# Minibinder substitutions against a Methylobacillus heavy-metal-associated domain-containing protein

Target, the heavy-metal-associated domain-containing protein from Methylobacillus: MSYLHTNQVLMETKSMYVFKVNDISCNHCVQSITQAALEVDNNAKVNVDISSKTVSIESNADQALFREAITEAGYTPEQ

Starting minibinder: DSEELIHIIRRLLVRAYRRNRRDFRRAGISFREIRRFFRRYSHSPDAEEIRRAFRRFVRRFIRRARRIRRLRRALLRLLALAN

Folding the sequences together gives this model.
Amino acid sequence: MSYLHTNQVLMETKSMYVFKVNDISCNHCVQSITQAALEVDNNAKVNVDISSKTVSIESNADQALFREAITEAGYTPEQ
Amino acid sequence: DSEELIHIIRRLLVRAYRRNRRDFRRAGISFREIRRFFRRYSHSPDAEEIRRAFRRFVRRFIRRARRIRRLRRALLRLLALAN
């Protein structure tokens, strides 16, 4: 016999991280940065805006991991 | 075009660094120095300027790596690929 109890659904809250990366210049940069972010979290939602030089990442993973990944790809995110 | 060139040389140099981290450090070459080059040239519209600057940059690394034969050979190959 199962007992009744209310399971509170833990909402998975994704964080939105925004990095300014001034050395973004082209669509190839978008691909490189997106791949670097997906290596951190394969389910991350990544947007790279060339005109504003902004990388937006929606993920549960730690922001520092994304900053490191962008840096390791050869770009310089602002502090 | 200049944007494609910057992307190609960034990929090549970053890959060389990642494969040879210890040798780059022994030569006193930091990854920050490499990133600074790309920060400076990523918006240049002049592919010939970028190519000349990249060759000078890599030649400086070759001189600093003169006692590290494996690294010097990798950098010479990189220089040849850039032109």

All structures, and all judgments of whether a substitution helps, harms or preserves binding, are computed rather than measured.

## E3->A + R32->E

With E3->A + R32->E, the design ranks better than the start and becomes the running best. In binder helix 1, E3 only grazes target S25 and C26, whereas A3 rests against S25, perhaps because a methyl group fits more closely. Position 32, in helix 2, has no lasting target contact either way. Binder R21 loses its salt bridge to target E72. Neither substitution can be credited alone.

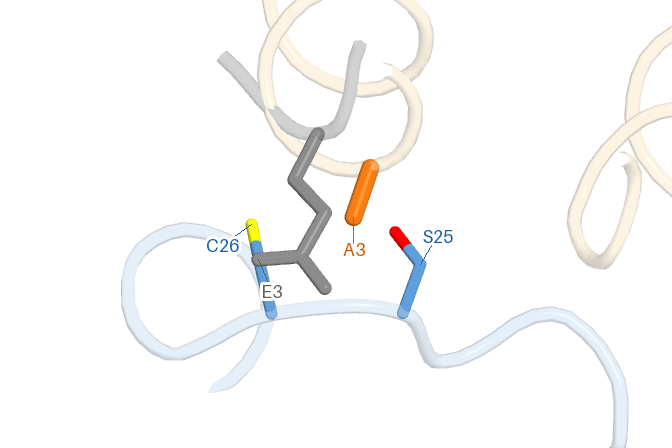
E3->A beside target S25 and C26, with the old side chain gray, the new one orange and target residues blue. These views use one predicted model apiece and draw its polar contacts as dashes; the text goes by what most predictions agree on, which may be fewer bonds.

## H7->F + R10->F

H7->F + R10->F is predicted to impair binding severely, and no reliable pose emerges. In the running best, H7 of helix 1 lies against target C26 and H28. R10 forms a salt bridge with target D23, hydrogen-bonds to the backbone of D23 and G74, and leans on G74 and Y75. Phenylalanine can supply neither the charge nor those hydrogen bonds, a likely cost, though F7 may contribute too.

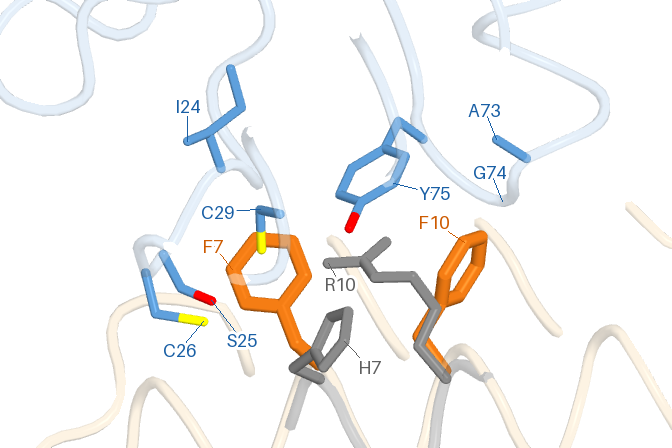
H7->F + R10->F laid onto the earlier pose, near target C26, G74 and Y75.

## F31->L + S42->A

F31->L + S42->A gives a better predicted binder, and both helix 2 substitutions are kept. F31 contacts target E72 and G74, while the smaller L31 meets T71 and E72. A42 sits against target D23 as serine did, so that contact needs no hydroxyl. Binder R21 regains its salt bridge to E72, but E4 loses a hydrogen bond to target H28 and R18 one to the E72 backbone. These mixed changes do not clearly explain the gain.

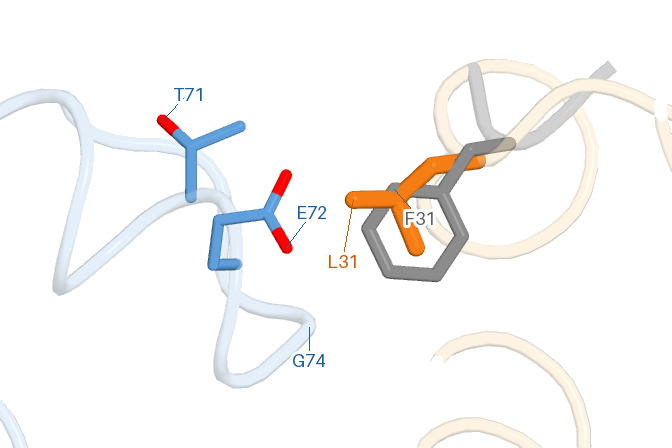
F31->L beside target T71, E72 and G74.

## F61->L + A74->S

The design carrying F61->L + A74->S ranks far worse than the running best and cannot be placed reliably on the target. Binder F61 in helix 3 and A74 in helix 4 have no stable target contacts to lose. A smaller hydrophobic side chain or an added hydroxyl might disturb the binder's own fold, but that is conjecture.

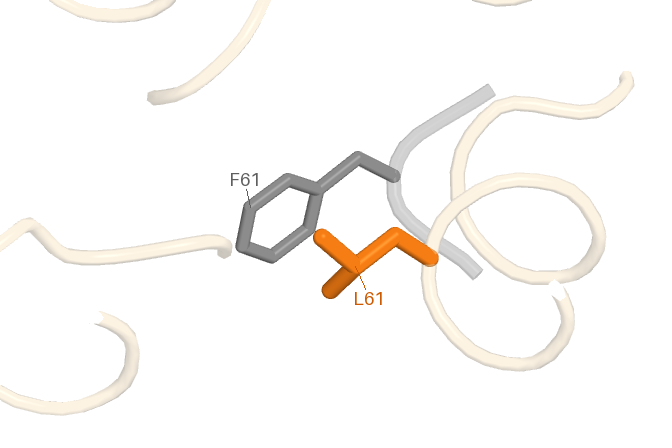
F61->L, with no target residue close enough to draw.

## R11->Q + F61->L

R11->Q + F61->L leaves predicted binding about level, so neither is adopted. In helix 1, R11 has no persistent target contact, while the amide of Q11 hydrogen-bonds to target S32. L61 stays off the interface. Since leucine is tolerated here, the preceding loss more likely comes from A74->S or from that particular pairing.

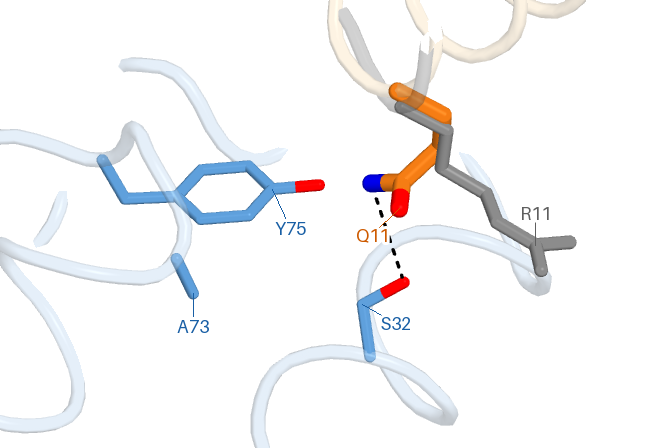
R11->Q near target S32, A73 and Y75.

## R11->Q + R19->Q

Combining R11->Q + R19->Q is predicted to improve binding, and this becomes the running best. Q11 only brushes target S32 this time, and position 19, also in helix 1, has no regular target contact as either residue. The contacts therefore do not explain the gain. Removing positive charge from an arginine-rich binder might help, but neither substitution is tested alone.

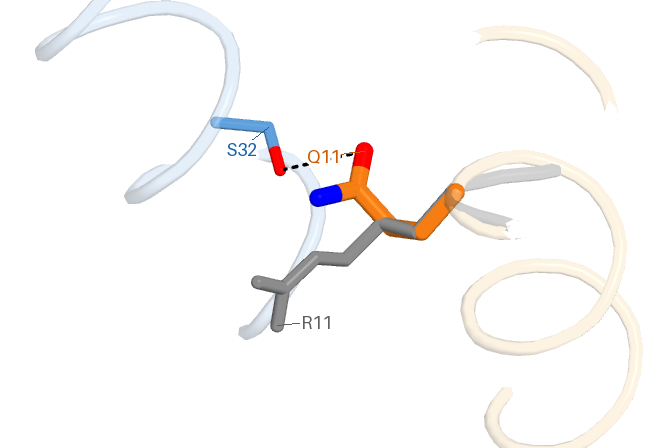
R11->Q beside target S32.

## A3->L + A42->Y

A3->L + A42->Y makes a much poorer predicted binder, with no dependable pose. In the running best, binder A3 sits against target S25 and binder A42 against target D23, both in the same loop. Replacing these methyl groups with bulky side chains plausibly crowds that loop, although either substitution could be responsible.

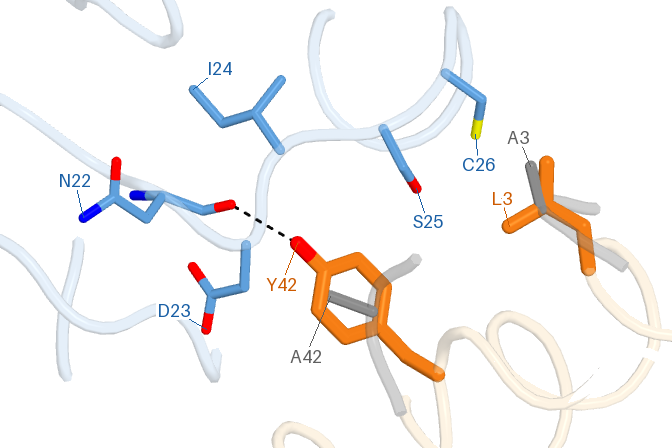
A3->L + A42->Y beside target N22 through C26.

## E4->Q + R35->E

With E4->Q + R35->E, the design ranks far worse and its placement is uncertain. In the running best, E4 of helix 1 touches and hydrogen-bonds to target H28. R35 of helix 2 lies along target T71 and G74 and hydrogen-bonds to T76. Glutamine can still form hydrogen bonds, so the charge reversal at 35, near the target's acidic D23 and E72, is the likelier cause, though it is not isolated.

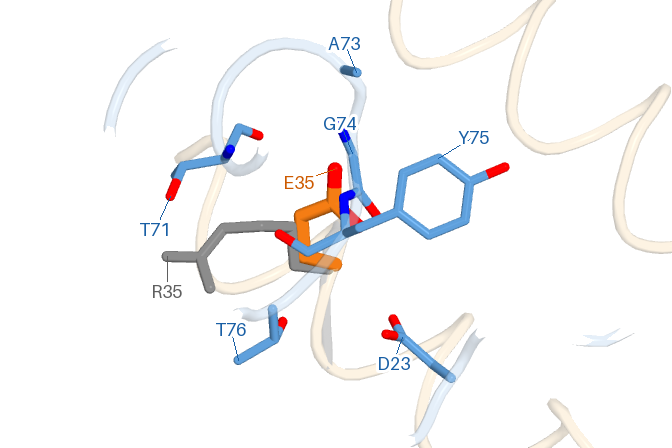
R35->E laid onto the earlier pose, near target D23, T71, G74 and T76.

## L31->I + R35->Q

L31->I + R35->Q is predicted to impair binding greatly. Binder I31 keeps leucine's contacts with target T71 and E72. Q35 still touches T71, but exchanges arginine's G74 contact and T76 hydrogen bond for contact with Y75 and a hydrogen bond to its backbone. Binder R18 gains a salt bridge to target E39, and H43 leaves target K53. Arginine's length and charge may matter at 35, though β-branched isoleucine could also suit helix 2 less well.

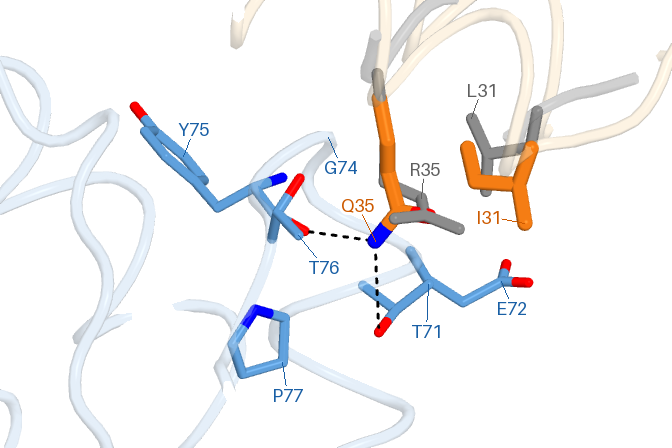
L31->I + R35->Q near target T71, E72, Y75 and T76.

## L31->K + H43->K

The L31->K + H43->K design is a far poorer predicted binder and lacks a trustworthy pose. In the running best, L31 offers a nonpolar surface to target T71 and E72. H43, in the loop after helix 2, hydrogen-bonds to the backbone of target N22 and touches K53. Lysine at 43 may be repelled by K53, and lysine at 31 may pack less well than leucine.

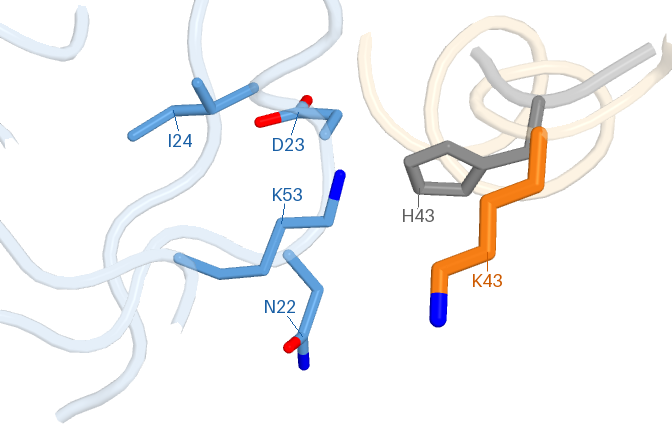
H43->K near target N22, D23 and K53.

## E4->H + L31->S + R39->H

Together, E4->H + L31->S + R39->H rank far worse than the running best. Binder H4 still touches target H28, but without glutamate's hydrogen bond. The short, polar S31 no longer holds against target T71 and E72. In helix 2, H39 keeps arginine's contacts with target D23 and T76 but loses the hydrogen bond to T76, as does binder R35. The cost may be spread across these losses.

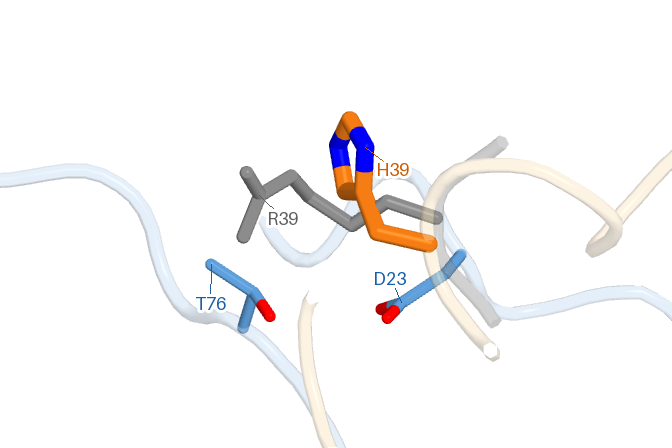
R39->H beside target D23 and T76.

## F24->S + F38->L + S44->V

F24->S + F38->L + S44->V yields a better predicted binder, and all are carried forward. Binder positions 24 (helix 1) and 44 (a loop) have no lasting target contact before or after. In helix 2, F38 skims target D23 and L38 skims G74. Binder R10 gains a hydrogen bond to target Y75, while L31 leaves T71 and H43 leaves K53. A small repositioning that favors R10 is possible, but no single substitution can claim the gain.

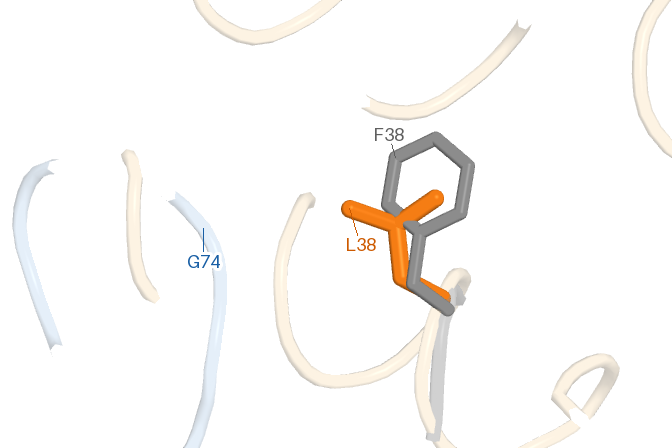
F38->L beside target G74.

## R10->I + V14->I + A42->Y

For R10->I + V14->I + A42->Y, predicted binding is severely impaired and no credible pose is found. Isoleucine cannot reproduce binder R10's polar bonds to target D23, G74 and Y75. The other substitutions add bulk where V14 of helix 1 meets target A73 and A42 meets D23. Both R10 replacement and A42->Y appear in earlier large losses, so either is suspect, and the effect of I14 is unknown.

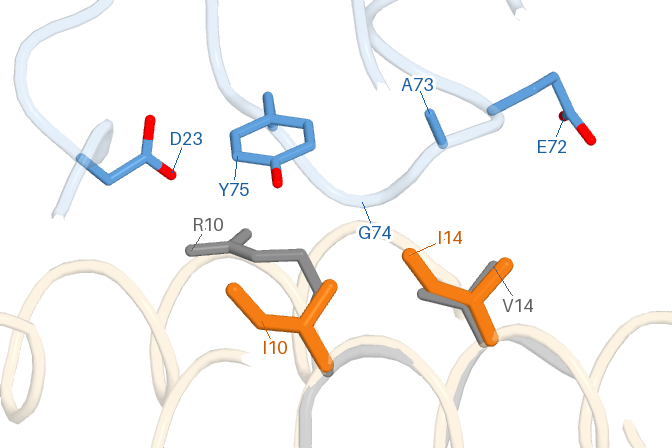
R10->I + V14->I laid onto the earlier pose, near target D23, A73, G74 and Y75.

## F61->L + I68->A

F61->L + I68->A ranks about the same as the running best and is not kept. Binder position 61 and loop position 68 stay off the interface throughout. The result again suggests that leucine is acceptable at 61.

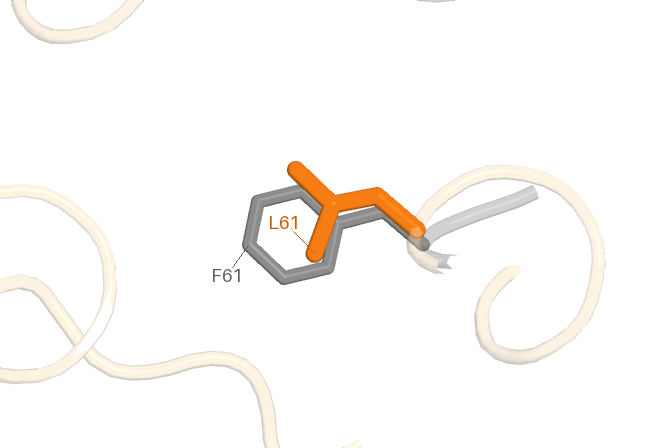
F61->L, with no target residue near enough to show.

## R10->H + R18->W

R10->H + R18->W produces a much poorer predicted binder whose pose is unresolved. In the running best, R18 of helix 1 forms a salt bridge with target E72 and hydrogen-bonds to its backbone, and tryptophan has no charge to offer. Histidine is shorter than arginine and mostly neutral, so it probably cannot maintain R10's links to target D23, G74 and Y75. Either loss could account for the result.

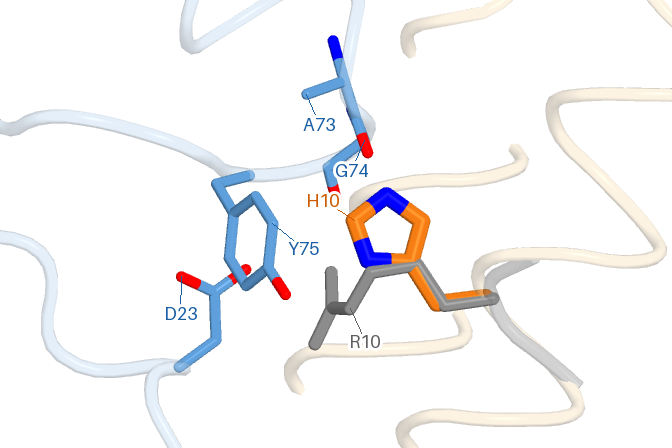
R10->H laid onto the earlier pose, near target D23, G74 and Y75.

## S2->A + N20->Y + A47->E

With S2->A + N20->Y + A47->E, predicted binding is essentially unchanged and the running best stands. Binder positions 2 and 20 in helix 1 and 47 in helix 3 make no sustained target contact as old or new residues, which fits the neutral result.

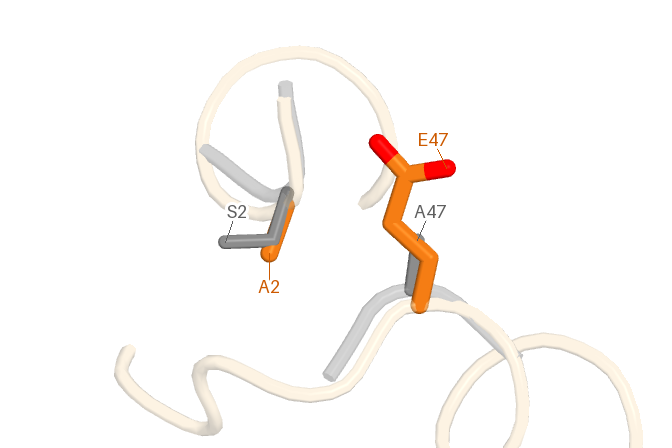
S2->A + A47->E, with no target residue close enough to draw.

## The final design

The overall best carries E3->A + R11->Q + R19->Q + F24->S + F31->L + R32->E + F38->L + S42->A + S44->V. It ranks far better than the start, and its interface is predicted with confidence.

Final sequence: DSAELIHIIRQLLVRAYRQNRRDSRRAGISLEEIRRFLRRYAHVPDAEEIRRAFRRFVRRFIRRARRIRRLRRALLRLLALAN

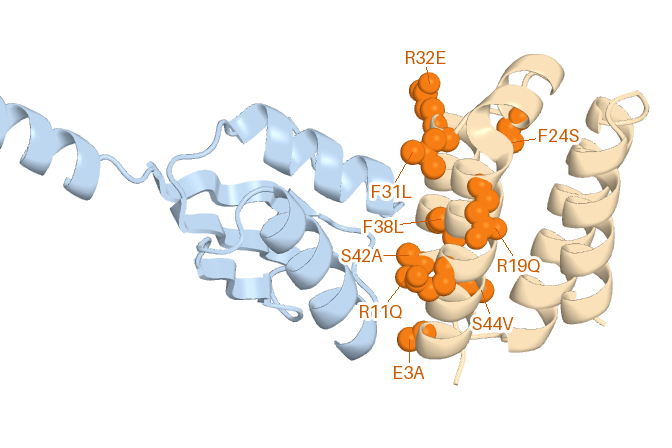
The whole final complex, with the target pale blue, the binder pale orange and side chains that differ from the start as orange spheres.

## What the target wants

The predictions favor arginines from binder helices 1 and 2 facing the target's acidic residues and exposed backbone. Binder R10 links target D23 with G74 and Y75, R18 and R21 pair with E72, and R35 and R39 hydrogen-bond to T76. Every design replacing R10, R18, R35 or R39 ranks far worse, though always with other substitutions present.

Around these, the predictions favor compact nonpolar side chains: alanine at binder 3 and 42 against target S25 and D23, valine at 14 against A73, and leucine at 31 against E72. Polar residues complete the modelled interface, with binder E4 and H7 on target H28, Q11 bonded to S32, and H43 bonded to the N22 backbone.

The changes to avoid, on these predictions, are bulk at binder 3 and 42, loss or reversal of interface arginine charges, and lysine or serine at 31. Positions without target contacts often tolerate change, but the loss with F61->L + A74->S suggests that they still need care.